# Mutating a nanobody against ribonuclease H

The starting design is a nanobody lying across strands of ribonuclease H from Eubacterium, with a proline-rich loop reaching a neighbouring helix.

Target: MMEVSLYIDVSGKRIKPGKASFCYVLEYISPAGNTYTKSEIGCMEASGNRLVLSAVIRALRHLKPGCCVTIYTDLHYLESALMLGWLQEWKTDGWTRSDGKEIKNRDLWEQIEQQTKIHNLQVKYTCKSPYTAWMQNEMKNADLEIGQYKELKGQ

Starting binder: QLQLVESGGGLVQAGGSLRLSCTASGSTYLMGWFRQGPGKEREFVASISWSGLTTYYADSVKGRFTISRDNAKNTLYLQMNSLKSEDTAVYYCAAKVPGPPGGDKYHWGKGTRVTVSS

Computed backbone of the complex, before any changes:
Amino acid sequence: MMEVSLYIDVSGKRIKPGKASFCYVLEYISPAGNTYTKSEIGCMEASGNRLVLSAVIRALRHLKPGCCVTIYTDLHYLESALMLGWLQEWKTDGWTRSDGKEIKNRDLWEQIEQQTKIHNLQVKYTCKSPYTAWMQNEMKNADLEIGQYKELKGQ
Amino acid sequence: QLQLVESGGGLVQAGGSLRLSCTASGSTYLMGWFRQGPGKEREFVASISWSGLTTYYADSVKGRFTISRDNAKNTLYLQMNSLKSEDTAVYYCAAKVPGPPGGDKYHWGKGTRVTVSS
């Protein structure tokens, strides 16, 4: 099983949607010790939660099936949904909350649930990763409009 | 400048165990061990992610070697069990520093010699 790391950061974590960006670094380290990466910025009108979920979905679509993916993020929302079984409870309950309302971001969570059938996903909460400073600087300097995406080159 | 200092090498009989250490002078994200045997090219042995949660091993050492790290001490370890004569080599600590992704340059230590006798 191919082991992959996914580092995610966002330019803003507002509860209400607004113009902000995500950045991810998808990283594979070969048995020979070589690193292979893919990175991207996307600018959206979105809440912080939607930014992170969108980044996860977009990054995972680059992977061949059957990867073991560790996602590094400072979003407890993602960690709880994937690690504490909330996603499966939501699916079992028809994507509704206890008050009968639809869960927020259902459209994105359904896509992530499909990815859990393809990959083994783990989430590790972290406030700082090896790429945090770089990702923040790239998002600050990208000057993107809503709906634009930019593939990043590393060193 | 990042400095890596290995220790723990020595002479050991086949079937024995040895623990290597490597102390880094600064922050690292990917750390690993490589080795170079007599007349051979340097080869990958093991690496460990910044978090310590993901480890990689060469097939020749899987099940016998365990890599670990202590980020509070900036120290990398290699526990080597069931040593064989073909494990005789100079073992090098290697590390990558935090920065842009895709940086492939490792920083290298000077190495520590491991000799496995029959």

Numbering is sequential along each chain, following no antibody scheme. Binder Trp50 rests between target Tyr72 and the loop from Thr126 to Pro130. Binder Tyr29 meets target Pro130 and Tyr131, while binder Pro101 nestles among target Val25, Thr37, Tyr131 and Trp134. All structures and effects on binding here are computed predictions, not laboratory measurements.

Each mutant is made from the baseline, the best design so far, and compared with it.

## Arginine in place of Trp50, serine in place of Pro100

Q: How does this pair fare?

A: It scores below the baseline. Trp50 provides a broad aromatic contact, and Pro100 touches target Trp134 and Gln155. The mutant cannot be placed reliably, so its new contacts are unknown.

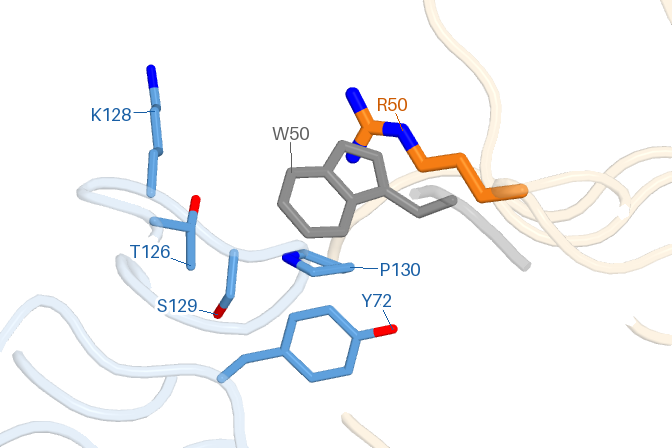
Arginine (orange) in place of binder Trp50 (gray), with target residues including Tyr72 and Pro130 (blue). Here and below, any dashes link polar atoms that lie close in one sampled model; a bond that most other predictions lack is treated as absent in the text.

## Asparagine in place of Leu53, leucine in place of Pro98

Q: What do these mutations do?

A: The mutant scores below the baseline, with an uncertain pose. Leu53 originally touches target Lys124, and Pro98 touches target Pro130. Losing a nonpolar contact or loop stiffness could be responsible.

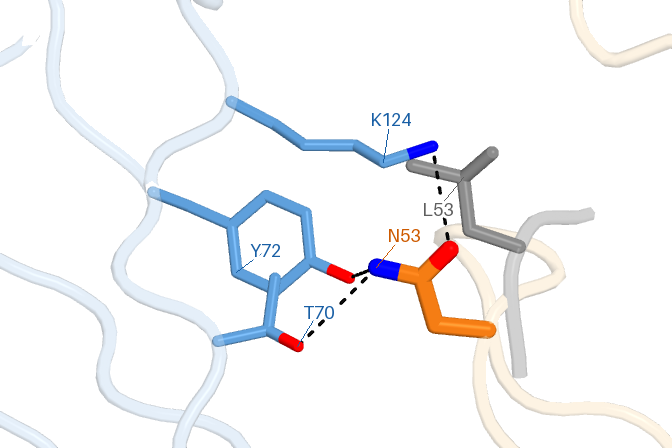
Asparagine in place of binder Leu53, with target Thr70, Tyr72 and Lys124.

## Glycine in place of both Tyr29 and Trp50

Q: What follows from removing two aromatic side chains?

A: The result scores below the baseline. No dependable pose emerges, but glycine can supply neither Trp50's surface nor Tyr29's hydrogen bond to target Tyr131.

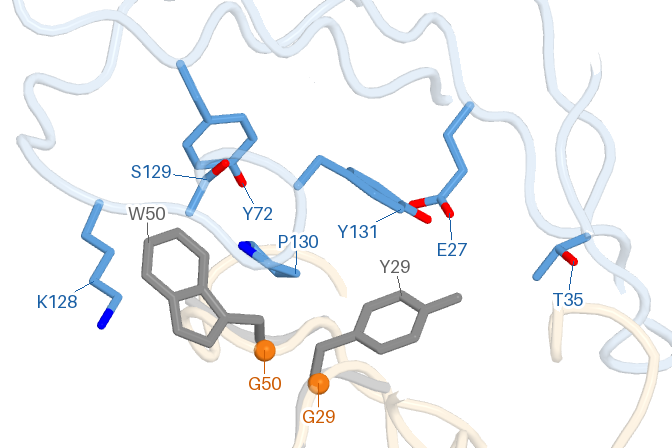
Glycines in place of binder Tyr29 and Trp50, overlaid on the earlier pose, with target Tyr72, Pro130 and Tyr131.

## Arginine in place of both Trp50 and Pro100

Q: How do two positive charges fare?

A: They score below the baseline, leaving the binder's placement unresolved. Flexible arginine may substitute poorly for the flat ring beside target Tyr72, though neither mutation is isolated.

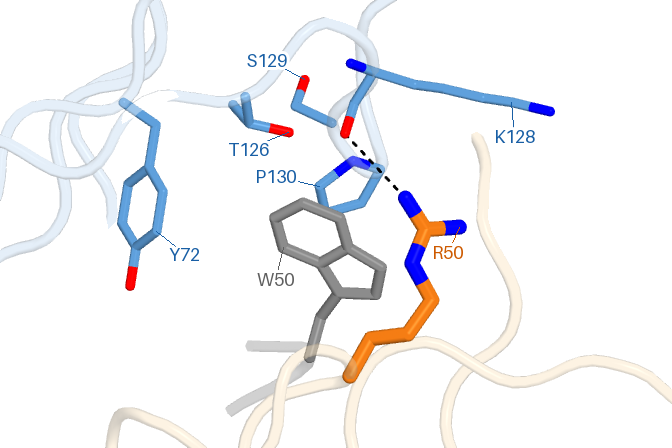
Arginine in place of binder Trp50, with target Tyr72, Lys128 and Pro130.

## Tryptophan in place of Tyr29, serine in place of Pro101

Q: What happens when one ring grows and another goes?

A: This mutant scores below the baseline and has no trustworthy pose. Tryptophan may disturb the hydrogen bond to target Tyr131, or serine may underfill proline's niche.

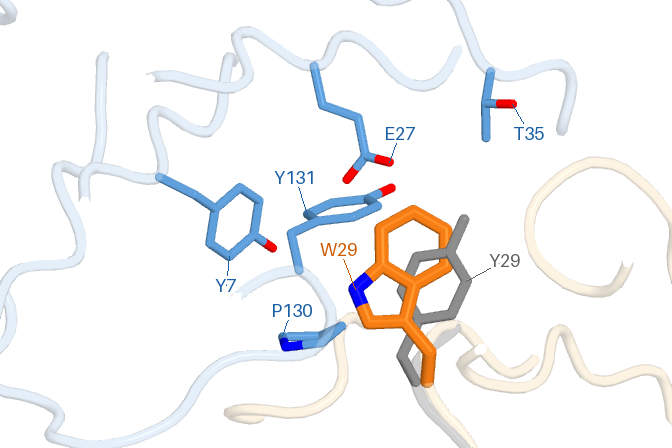
Tryptophan in place of binder Tyr29, overlaid on the earlier pose, with target Glu27, Pro130 and Tyr131.

## Valine in place of Tyr56, serine in place of Gly103

Q: Where does this combination land?

A: It scores above the baseline, and both mutations carry forward. Valine keeps tyrosine's contact with target Ile29, a suitable aliphatic partner. Gly103 only grazes target Thr35 and Gln155, and serine makes no lasting contact. The contacts leave the gain unexplained.

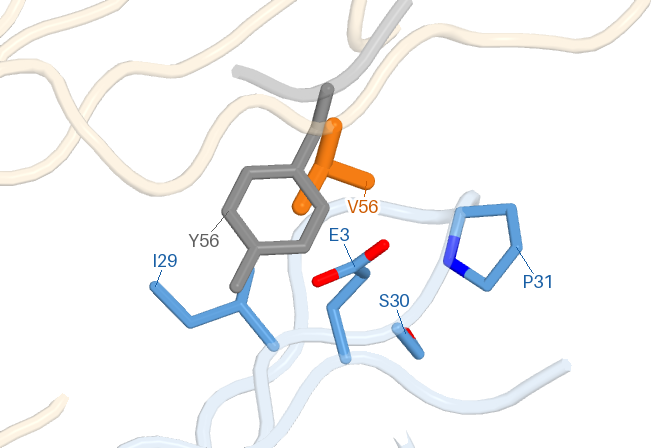
Valine in place of binder Tyr56, with target Ile29 and Pro31.

## Proline in place of Thr54

Q: What does a more constrained backbone do here?

A: The mutant scores far above the baseline and replaces it. Threonine merely brushes target Glu3, Ser5, Thr70 and Tyr72, whereas proline settles against Glu3. Binder Leu53 leaves target Lys124 and gains a backbone hydrogen bond to target Tyr72. Proline plausibly shapes the loop to suit these strands.

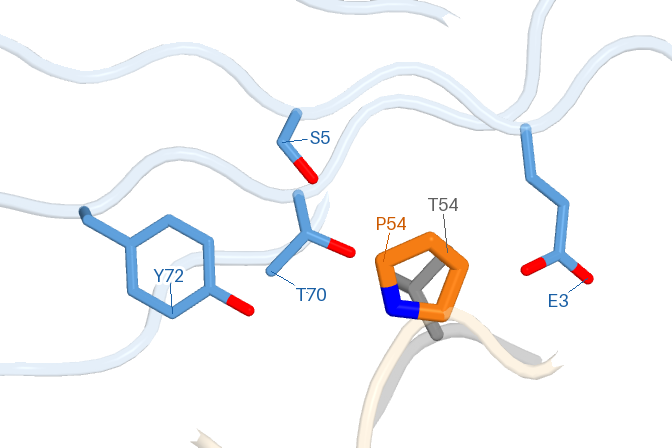
Proline in place of binder Thr54, with target Glu3, Ser5, Thr70 and Tyr72.

## Arginine in place of Pro100, asparagine in place of Asp104

Q: How does a more positive loop compare?

A: Scoring above the baseline, it becomes the new one. Proline touches only target Trp134 at this stage; the longer arginine also reaches Gly154 and Gln155. Asp104 has no stable partner, but asparagine, a hydrogen-bond donor, bonds to the backbone of target Thr35. Binder Gly99 gains a backbone hydrogen bond with target Pro130. Either mutation could account for the improvement.

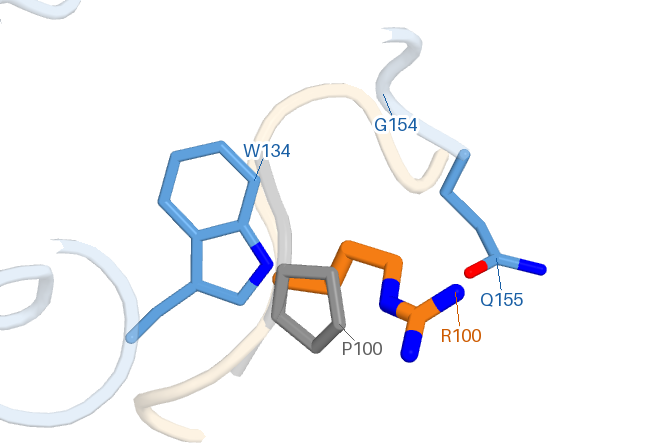
Arginine in place of binder Pro100, with target Trp134, Gly154 and Gln155.

## Leucine in place of Pro54

Q: What does a larger nonpolar side chain do?

A: Leucine scores far below the baseline. It still touches target Glu3, so contacts do not explain the drop. This suggests that proline's value lies in its backbone constraint.

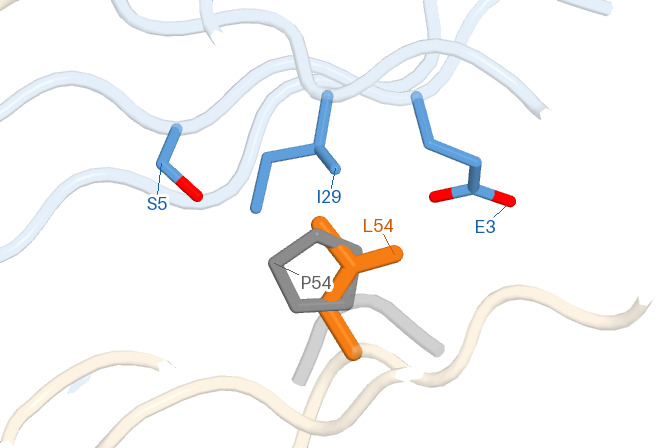
Leucine in place of binder Pro54, with target Glu3, Ser5 and Ile29.

## Glycine in place of Val56, serine in place of Pro101

Q: How do two smaller residues fare?

A: They score far below the baseline. Glycine gives up target Ile29 and only skims Pro31, while serine loses proline's niche and its backbone hydrogen bond with target Gln155. The binder shifts, and its Tyr29 loses hydrogen bonds to target Glu27 and Tyr131. The missing nonpolar contacts probably help set the pose.

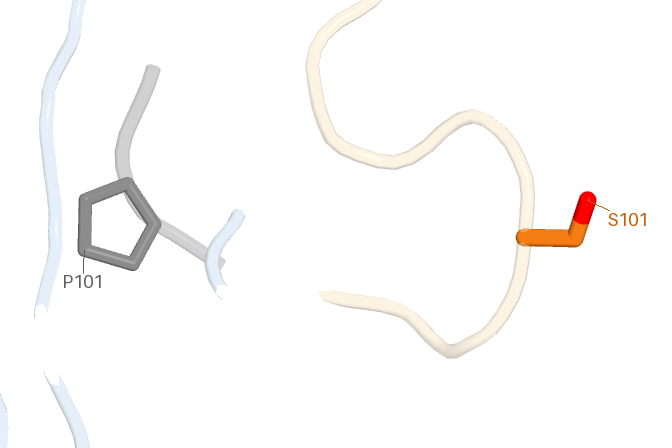
Serine in place of binder Pro101, with the old binder overlaid on the new pose.

## Glycine in place of Trp50, arginine in place of Asn104

Q: What comes of shrinking one residue and lengthening another?

A: The pair scores far below the baseline. Trp50 by now hydrogen-bonds to target Tyr7 and lies against Tyr72, Thr126, Ser129 and Pro130; Asn104 bonds to target Thr35. Neither replacement holds a contact, so both losses may matter.

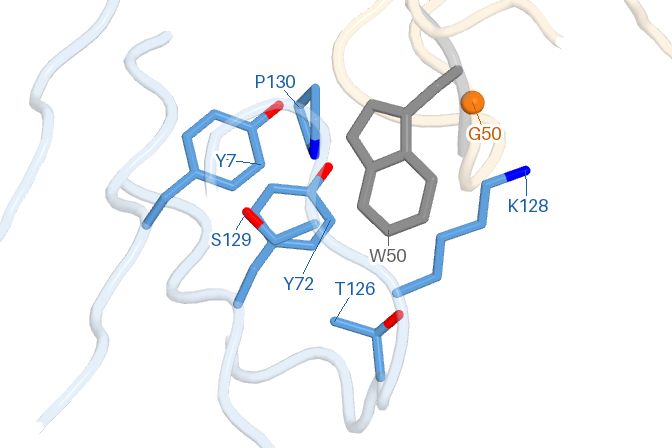
Glycine in place of binder Trp50, with target Tyr7, Tyr72 and Pro130.

## Isoleucine in place of Trp50, tryptophan in place of Pro98

Q: What happens when tryptophan moves to another loop?

A: This design scores far below the baseline. Trp98 retains the contact with target Pro130 and adds a hydrogen bond to the backbone of Ser129. However, isoleucine keeps none of Trp50's contacts, binder Tyr29 loses packing against target Tyr131, and binder Pro54 leaves target Glu3. The new bond apparently cannot compensate.

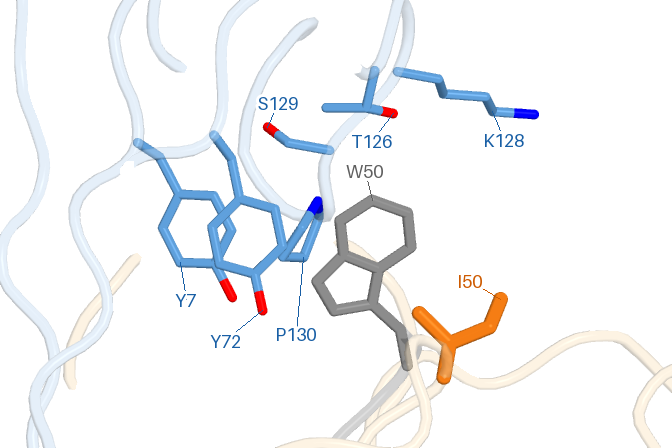
Isoleucine in place of binder Trp50, with target Tyr7, Tyr72 and Pro130.

## Asparagine in place of Pro54, serine in place of Lys96

Q: Where do these polar substitutions land?

A: Together they score far below the baseline. Asparagine trades contact with target Glu3 for a hydrogen bond to Ser5, and serine loses lysine's bond to target Thr35. Target Tyr7 switches from binder Trp50 to Tyr29, and binder Gly99 loses its backbone bond. A looser loop, a shorter reach, or both may be responsible.

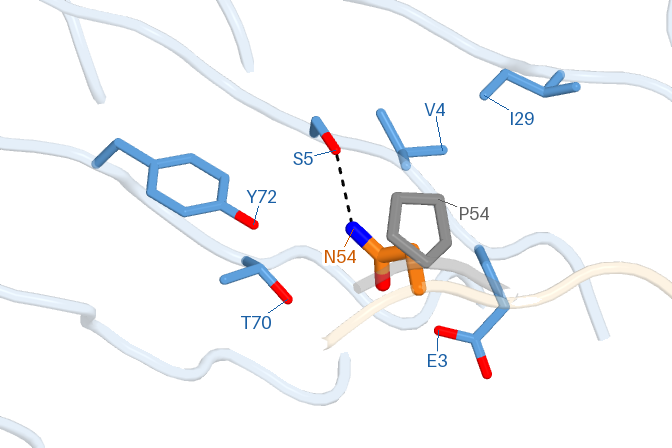
Asparagine in place of binder Pro54, with target Glu3, Ser5 and Tyr72.

## Valine in place of Lys96, leucine in place of Pro98

Q: How does this aliphatic pair compare?

A: It scores far below the baseline. Valine cannot reproduce lysine's hydrogen bond to target Thr35, and leucine loses target Pro130. Binder Gly99 and Pro101 lose their backbone bonds to the target, suggesting an altered loop shape, and binder Pro54 leaves target Glu3.

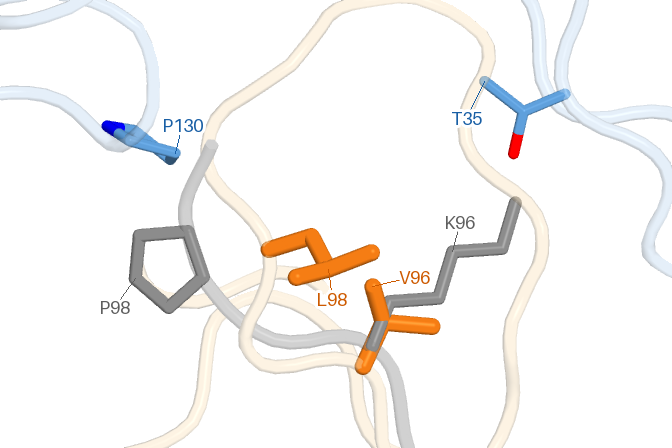
Valine and leucine in place of binder Lys96 and Pro98, with target Thr35 and Pro130.

## Methionine in place of Pro101

Q: How does a flexible nonpolar side chain fare?

A: Methionine scores below the baseline. It loses proline's contacts with target Val25, Thr37, Tyr131, Trp134 and Gln155. The pose moves, breaking binder Tyr29's hydrogen bonds to target Glu27 and Tyr131. As with serine, the missing feature seems to be proline's compact ring.

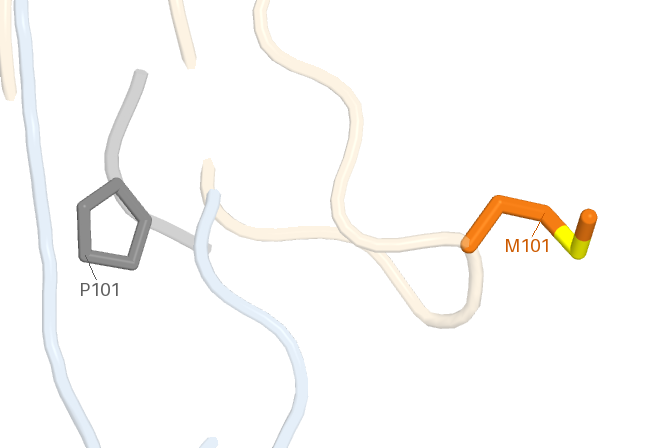
Methionine in place of binder Pro101, with the old binder overlaid on the new pose.

## What this target wants

The best design carries Pro54, Val56, Arg100, Ser103 and Asn104. It scores far above the start, with a confidently predicted interface.

Final binder: QLQLVESGGGLVQAGGSLRLSCTASGSTYLMGWFRQGPGKEREFVASISWSGLPTVYADSVKGRFTISRDNAKNTLYLQMNSLKSEDTAVYYCAAKVPGRPGSNKYHWGKGTRVTVSS

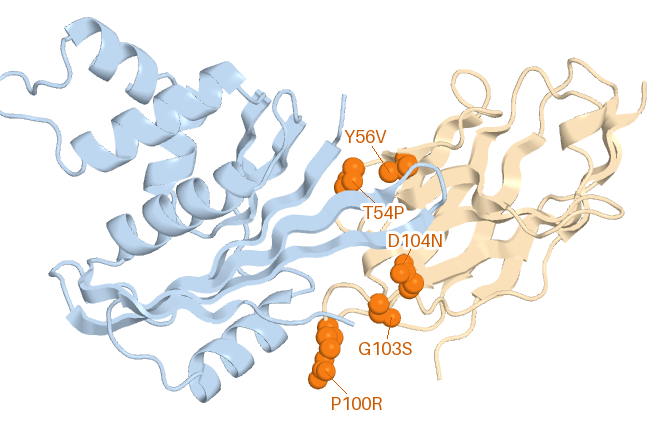
The final complex, with the target pale blue, the binder pale orange and mutated side chains as orange spheres.

The predictions favor aromatic, hydrogen-bonding side chains at binder positions 29 and 50: tyrosine against target Glu27 and Tyr131, and tryptophan against target Tyr7, Tyr72 and Pro130. They favor proline at binder positions 54 and 101, where single mutations give the clearest evidence.

Paired mutations more tentatively support binder Val56 beside target Ile29, binder Pro98 against target Pro130, a long binder Arg100 reaching the target's C-terminus, and the binder's donors Lys96 and Asn104 at target Thr35. The predictions disfavor stripping away the aromatic rings, removing those donors, or replacing binder Pro54, Pro98 or Pro101 with flexible residues, even when a new hydrogen bond appears.